Interviewer: How does a small protein grip a helical surface that offers so many charged and polar side chains and so little exposed hydrocarbon? That is the problem posed by this site on a RidA family protein from Burkholderiales.

The target sequence is: MTESSKQPSTGGHYSLWRRAGGLIFVAGQVPRDPERNIIGDTIEEQTTAVLNNLRLVLEDAGTDFSRLVRVQVYLSDIGEFQRFNTVYAQVIGTAAPVRTTIGCALNGVRIEIDAVAEPGDAPIRPAVNS

The starting design, a 63-residue minibinder, is: MARIIFKHKGKNEYVSIIEMEMRGKPTFFLHFYYKGKPEAFKFSSEKSARKKALSLLKKYKLI

This is the structural model for those sequences.
Amino acid sequence: MTESSKQPSTGGHYSLWRRAGGLIFVAGQVPRDPERNIIGDTIEEQTTAVLNNLRLVLEDAGTDFSRLVRVQVYLSDIGEFQRFNTVYAQVIGTAAPVRTTIGCALNGVRIEIDAVAEPGDAPIRPAVNS
Amino acid sequence: MARIIFKHKGKNEYVSIIEMEMRGKPTFFLHFYYKGKPEAFKFSSEKSARKKALSLLKKYKLI
């Protein structure tokens, strides 16, 4: 692959998610709203926000937290690991993807998360009398 | 959208309640941090989450 990054493609440069090889790959999520403003100023707030963004992308792809296979966590300050991890465990619930967590420089946020998930089957719900 | 609905932050402590929609229902995540020890709680109502937050702050004499 000749990877010249000198000329980005017209109209975009990455996907929020892609399906390939029977898996769904989710681009790195950050704790930003659709206008790119940061949601929250603590690791607790930003972890919750980034996991909500991850949840929304998974739903768009037809899957959910229960289908997660792998999560990669990037922290701007590895010293905040325990505070991050407490929030992560509460929000992700019973999902148990494999995970790596590392400290690294991030662009203005405390946390970023990318993920891989299996495709979900939407449950077939019978009609209910209302 | 995750929404911060309550926050108390001091030098060495932090309490927040964050509302997040989970499976079409509001869920309230309470995060507490004091003296290097994080705790997390989940509630189905804002009232219960706020009551726990105030109880924690009072228990540790942070208010």
């Amino acid at each position: 692959m000749t990877e010249s990054s000198k000329q980005p493609s017209t109209g975009g440069h990455y996907s929020l998610w892609r399906r390939a090889g029977g898996l769904i790959f989710v681009a790195g999520q950050v704790p930003r709203d659709p206008e790119r403003n940061i949601i929250g100023d603590t690791i607790e707030e930003q972890t919750t926000a980034v996991l909500n963004n991850l949840r929304l992308v998974l739903e768009d792809a037809g899957t959910d937290f229960s289908r997660l296979v792998r999560v990669q966590v990037y922290l701007s300050d590895i010293g905040e690991f325990q505070r991050f991890n407490t929030v992560y465990a509460q929000v992700i619930g019973t999902a148990a993807p494999v995970r790596t967590t590392i400290g690294c420089a991030l662009n203005g946020v405390r946390i970023e998360i990318d993920a891989v998930a299996e495709p979900g089957d939407a449950p077939i719900r019978p009609a209910v009398n209302s | 959208m995750a929404r911060i609905i309550f926050k108390h932050k001091g030098k060495n402590e932090y309490v927040s309640i964050i509302e997040m929609e989970m499976r079409g229902k509001p869920t309230f995540f309470l995060h507490f941090y004091y003296k290097g020890k994080p705790e997390a709680f989940k509630f189905s109502s804002e009232k219960s989450a706020r009551k726990k937050a105030l109880s924690l702050l009072k228990k540790y004499k942070l208010i």

Designer: The binder lays a four-stranded sheet across the site, which runs from an acidic patch at the target's Asp41, Glu44 and Glu45 to its Arg83, Val87, Gln90 and Val91. Every structure and every change in binding here is a computed prediction, not a measurement. Each round compares one binder mutation with the parent sequence, the best design so far.

Interviewer: What does H8F do, in the first strand?

Designer: It is predicted to be neutral. Neither histidine nor phenylalanine makes steady contact with the target, so the new ring has nothing to bury itself against. Hydrogen bonds shift elsewhere, to no net effect.

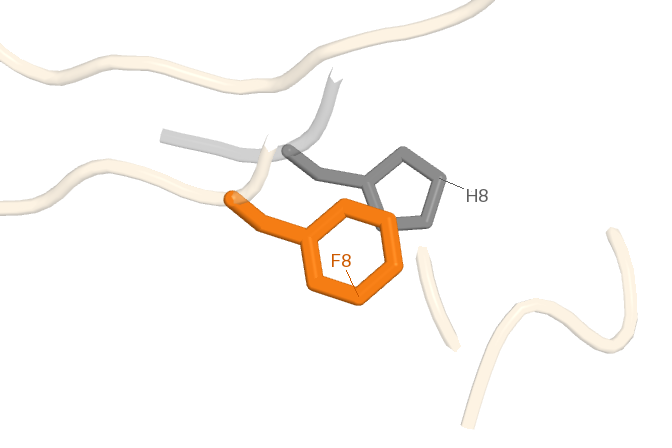
H8F, with no target residue near enough to draw; in the close-ups the old side chain is gray, the new one orange and the target's residues blue. Throughout, dashed lines are the polar contacts of just the one model drawn; the discussion ignores those that don't recur across predictions.

Interviewer: And K7E, a charge reversal next door?

Designer: The calculation is indifferent to it. The binder's Lys7 forms salt bridges with the target's Asp41 and Glu45, whereas glutamate puts a like charge beside both. One would expect a penalty, and the contacts do not explain its absence.

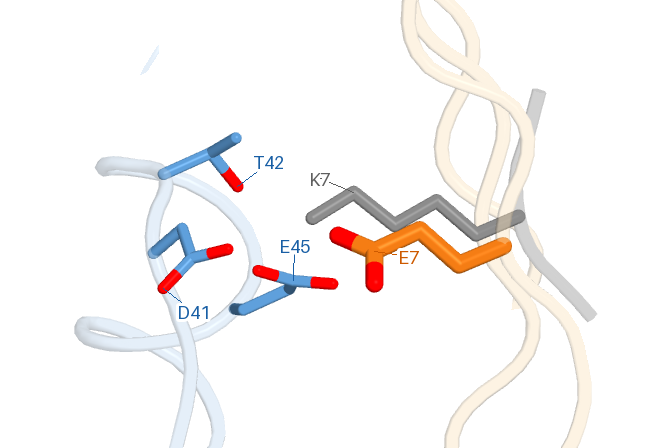
K7E beside the target's Asp41, Thr42 and Glu45.

Interviewer: What about K9Y, further along that strand?

Designer: Predicted binding hardly changes. Lysine only grazes the target, while tyrosine rests on its Thr42 and hydrogen bonds to its Glu45. But the binder's Lys7 loses its hold on that glutamate, so one interaction may simply replace another.

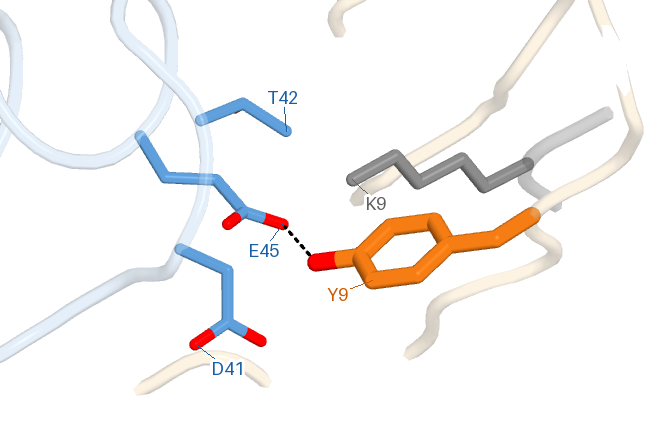
K9Y with the target's Asp41, Thr42 and Glu45.

Interviewer: How does M20Q fare, in the second strand?

Designer: It is strongly disfavored by the calculation. The binder's Met20 lies against the target's Asn52 and Val91, and with glutamine the complex has no reliable modelled arrangement. The side chains are similar in length, which suggests that methionine's nonpolar character matters: an amide there would shed water with little in return.

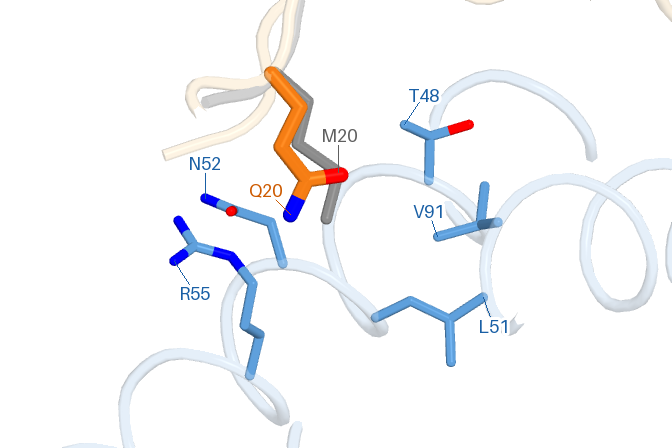
M20Q, laid onto the parent's pose, with the target's Thr48, Leu51, Asn52, Arg55 and Val91.

Interviewer: What happens with M1N, at the amino terminus?

Designer: This mutation is predicted to be neutral. Methionine leans on the target's Asp33 and Pro34, while asparagine only brushes Pro34 and a few other target residues. Packing by this loose end apparently adds little.

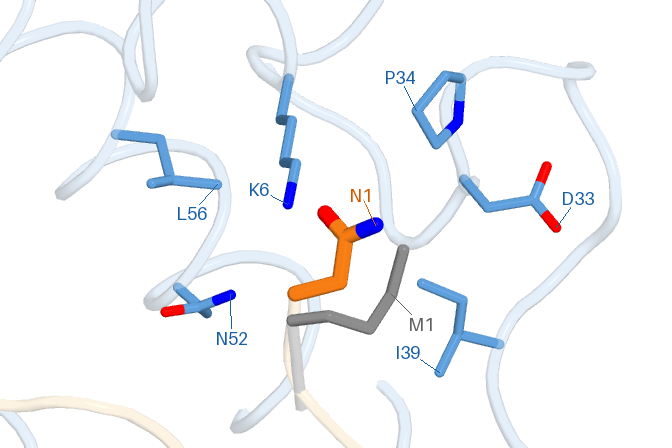
M1N among the target's Lys6, Asp33, Pro34, Ile39, Asn52 and Leu56.

Interviewer: And P38K, in the loop before the fourth strand?

Designer: The calculation neither favors nor disfavors it. Proline sits against the target's Gln82, Arg83 and Thr86. Lysine keeps Gln82 and Arg83, perhaps through its hydrocarbon stem, so proline's rigid ring seems dispensable.

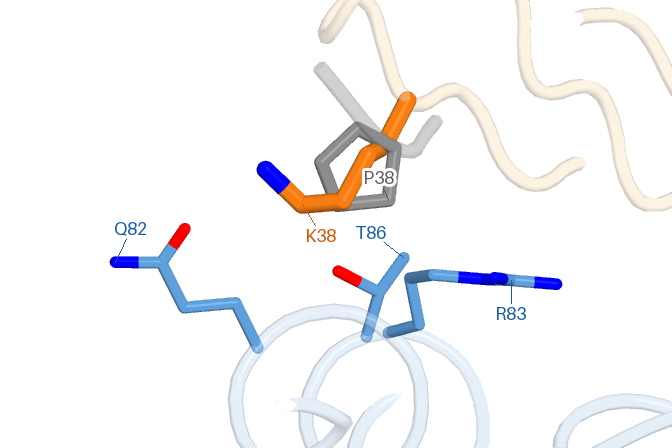
P38K against the target's Gln82, Arg83 and Thr86.

Interviewer: What of F41H, within the fourth strand?

Designer: It is predicted to impair binding. The binder's Phe41 only skims the target's Gln90, yet with histidine the binder's placement becomes uncertain. So faint a contact cannot explain that; possibly the more nonpolar ring supports the binder's own fold.

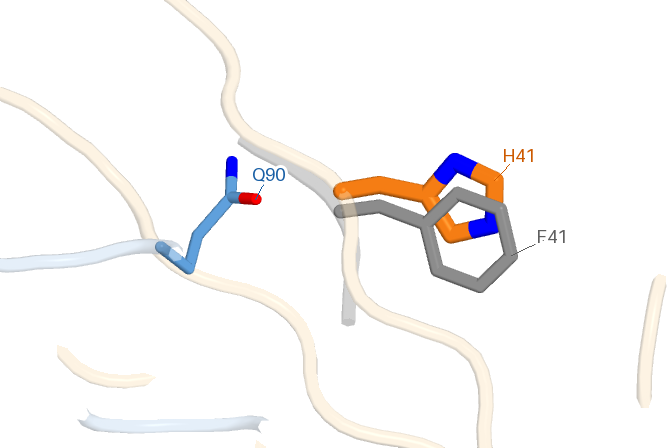
F41H near the target's Gln90.

Interviewer: Back in the second strand, what does M22D do?

Designer: It leaves predicted binding about the same. Methionine lies just within reach of the target's Arg55, Phe65 and Val91. Aspartate settles against Arg55, a suitable neighbor for an acid, though without a salt bridge. Meanwhile the binder's Tyr14 trades hydrogen bond partners, and the parent sequence stays.

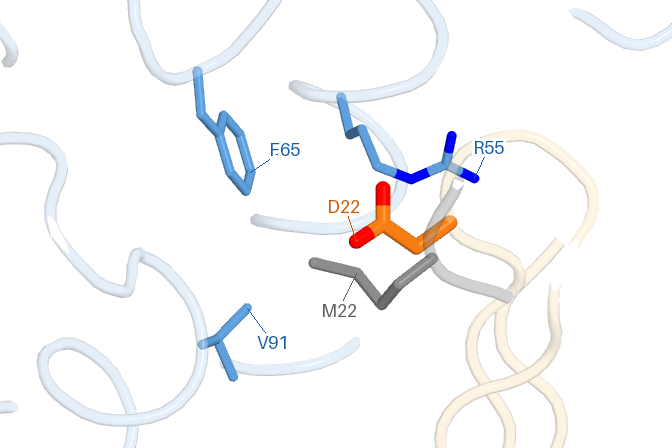
M22D with the target's Arg55, Phe65 and Val91.

Interviewer: How about F29L, in the third strand?

Designer: The calculation strongly favors it, and it enters the parent sequence. Phenylalanine contacts the target's Gln90 and Val91. Leucine keeps only Gln90, but the binder's His31 gains a hydrogen bond to that glutamine. My inference is that a smaller side chain, still nonpolar, lets the sheet seat better against the helix.

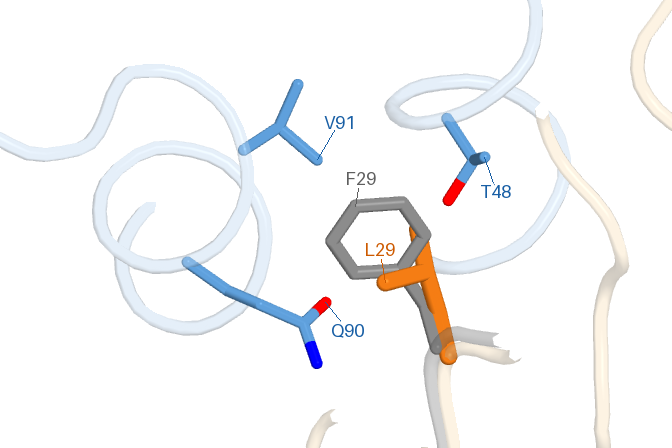
F29L with the target's Thr48, Gln90 and Val91.

Interviewer: With leucine in place, what does K42R do in the fourth strand?

Designer: It is predicted to be deleterious. Lysine and arginine both hydrogen bond to the backbone of the target's Gln90, so the contacts do not account for the difference. The broader guanidinium group may fit less comfortably.

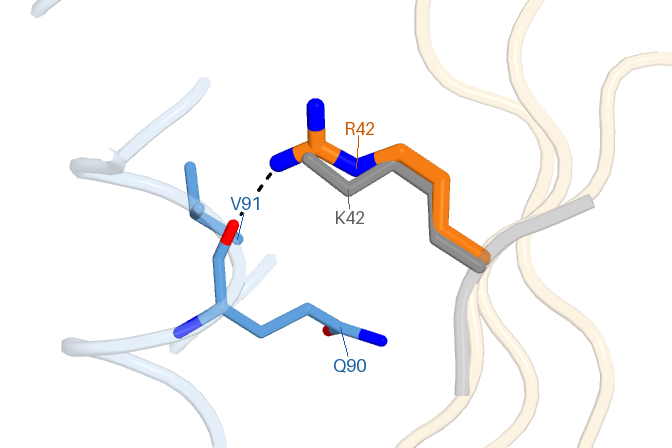
K42R beside the target's Gln90 and Val91.

Interviewer: And E39K, in the same strand?

Designer: No real change in binding is predicted. Either side chain makes only glancing contact with the target's Thr86, so the sign of the charge probably matters little.

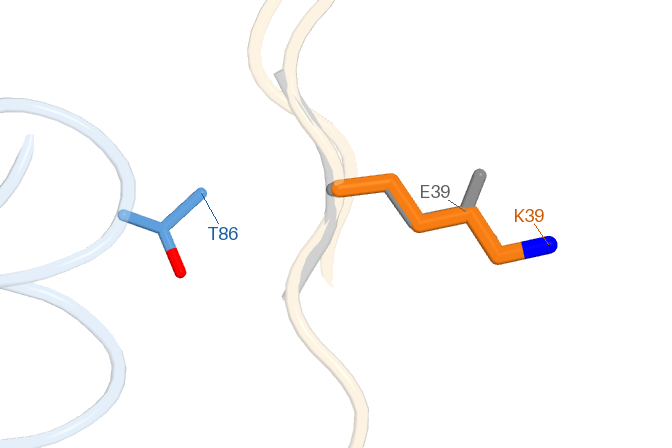
E39K near the target's Thr86.

Interviewer: What about Y60K, in the binder's helix?

Designer: The predicted effect is neutral. Neither tyrosine nor lysine steadily touches the target, so the interface has little to gain or lose directly.

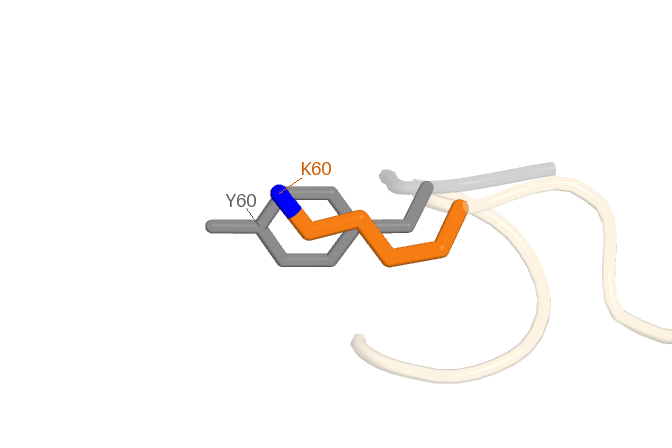
Y60K, with no target residue close enough to draw.

Interviewer: How does Y33E turn out, in the third strand?

Designer: A large loss of binding is predicted. Tyrosine lies against the target's Arg83, and glutamate forms a salt bridge with it instead. However, the binder's Pro38 loses the target's Gln82 and Thr86, and its Tyr14 comes off the target's Glu44. An ion pair, competing with water, seems a poor substitute for a broad ring that supports nearby packing.

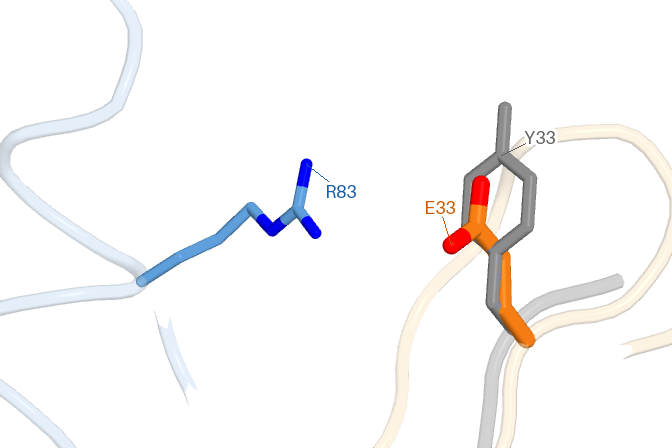
Y33E with the target's Arg83, the old binder laid onto the new pose.

Interviewer: What does A40K do, in the fourth strand?

Designer: It is predicted to be highly deleterious. The binder's Ala40 fits against the target's Gln90, and lysine leaves no dependable model of the complex. Where a methyl group already reaches the target, there is probably no room for a long, charged chain.

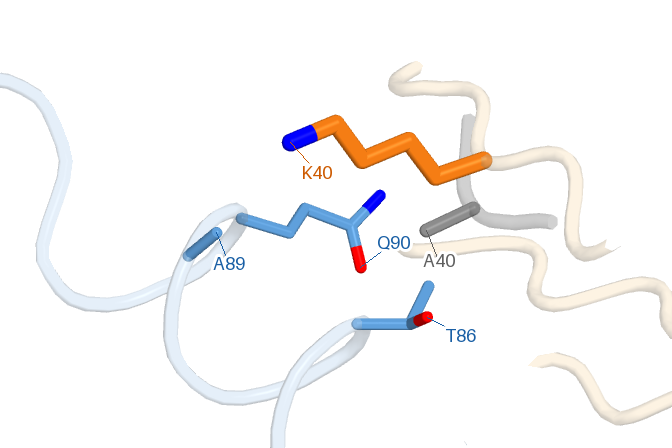
A40K with the target's Thr86, Ala89 and Gln90.

Interviewer: Returning to the binder's Lys7, what about K7Q?

Designer: The calculation disfavors it sharply. Glutamine hydrogen bonds to the target's Glu45 but gives up the salt bridges to that residue and Asp41, although the binder's Lys9 picks up Asp41. Lost charge alone cannot be the explanation, since K7E is neutral. That round has a different parent, with Phe29, so context may matter, but the contacts do not settle it.

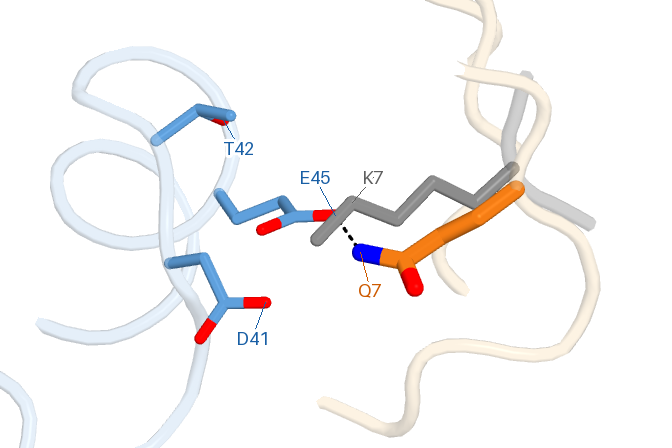
K7Q beside the target's Asp41, Thr42 and Glu45.

Interviewer: And H31V, in the third strand?

Designer: It comes out neutral in the calculation. Histidine touches the target's Glu44 and Val87 and hydrogen bonds to its Gln90; valine keeps only Glu44. A new hydrogen bond from the binder's Ser16 to the target's Glu45 may compensate. This also cautions against crediting the His31 hydrogen bond for the predicted gain from F29L.

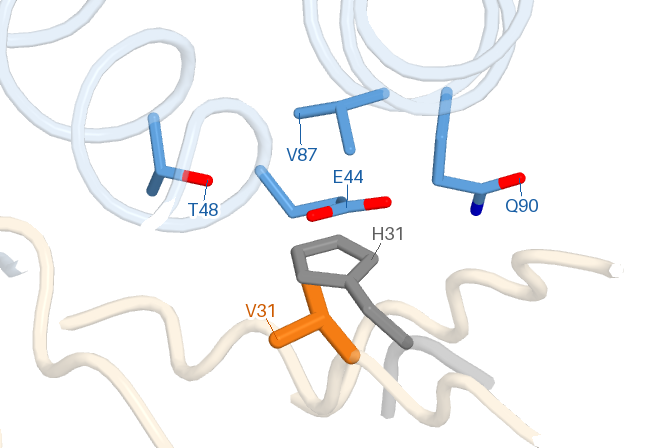
H31V among the target's Glu44, Thr48, Val87 and Gln90.

Interviewer: What happens when that leucine is mutated, in L29N?

Designer: Binding is predicted to be severely impaired. Leucine rests on the target's Gln90, while asparagine yields no trustworthy placement of the binder. The two are close in size, so being smaller than phenylalanine is not enough. The position appears to need a nonpolar side chain too.

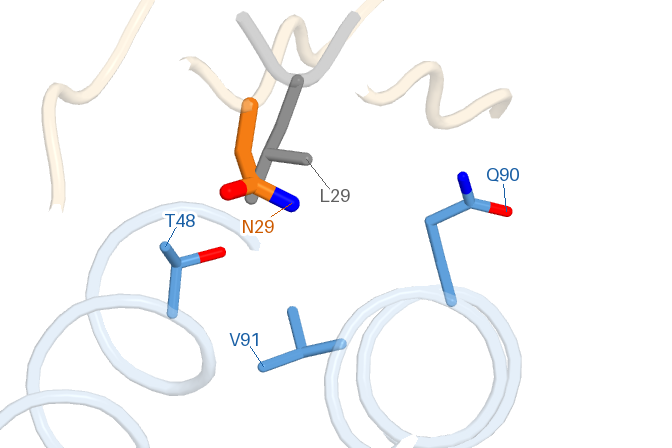
L29N with the target's Thr48, Gln90 and Val91.

Interviewer: What does Y14L do, in the second strand?

Designer: It is predicted to improve binding, and it is carried forward. Tyrosine spreads over the target's Thr42, Glu44 and Glu45, hydrogen bonding to Thr42. Leucine touches only Glu44, but the binder's Lys9 gains a salt bridge to the target's Asp41, and its Met20 reaches the target's Thr48. Removing the ring may let these neighbors settle closer.

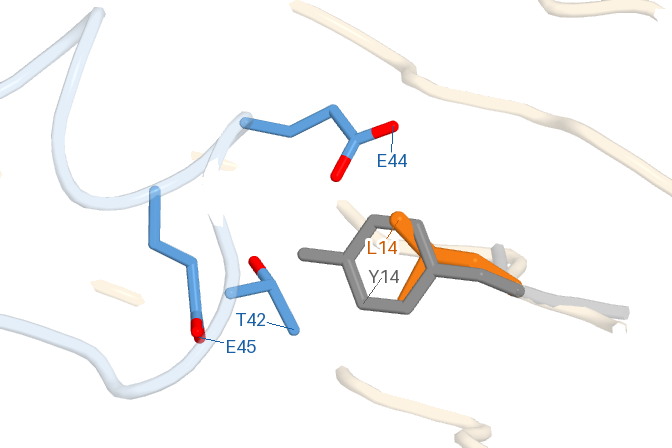
Y14L with the target's Thr42, Glu44 and Glu45.

Interviewer: Which design comes out best overall?

Designer: The one carrying F29L and Y14L. It is strongly favored over the start by the calculation, and its interface is modelled with confidence.

Its sequence is: MARIIFKHKGKNELVSIIEMEMRGKPTFLLHFYYKGKPEAFKFSSEKSARKKALSLLKKYKLI

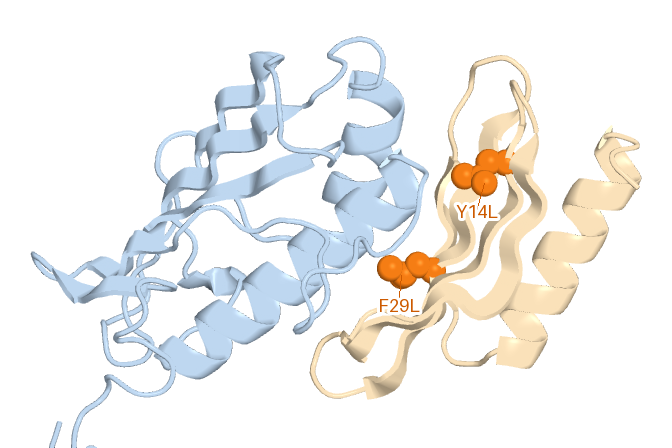
The final complex, with the target pale blue, the binder pale orange and the side chains that differ from the start as orange spheres.

Interviewer: So what does this target want from a binder?

Designer: The predictions favor compact, nonpolar packing, even against polar residues, whose side chains have hydrocarbon portions to lean on. Leucine is preferred to the original aromatic at binder position 29, against the target's Gln90, and at position 14, against its Glu44. The binder's Met20 covers the target's Thr48, Asn52 and Val91, and its small Ala40 suits the close approach to Gln90.

Some rings are worth keeping: the binder's Tyr33, against the target's Arg83, and its Phe41, whose backbone hydrogen bonds to the target's Gln90 in the final model. Lysine is favored over arginine at binder position 42, by the Gln90 backbone. Lys7 and Lys9 of the binder face the target's acidic patch, though the evidence that their charge matters is mixed. Binder positions 1, 8, 22, 31, 38, 39 and 60 each tolerate the replacement tried.

What the predictions disfavor is an amide at binder position 20 or 29, a long charged chain at 40, and trading the ring at 33 for a salt bridge. On this surface, the modelled fit of a side chain seems to count for more than how many contacts it makes.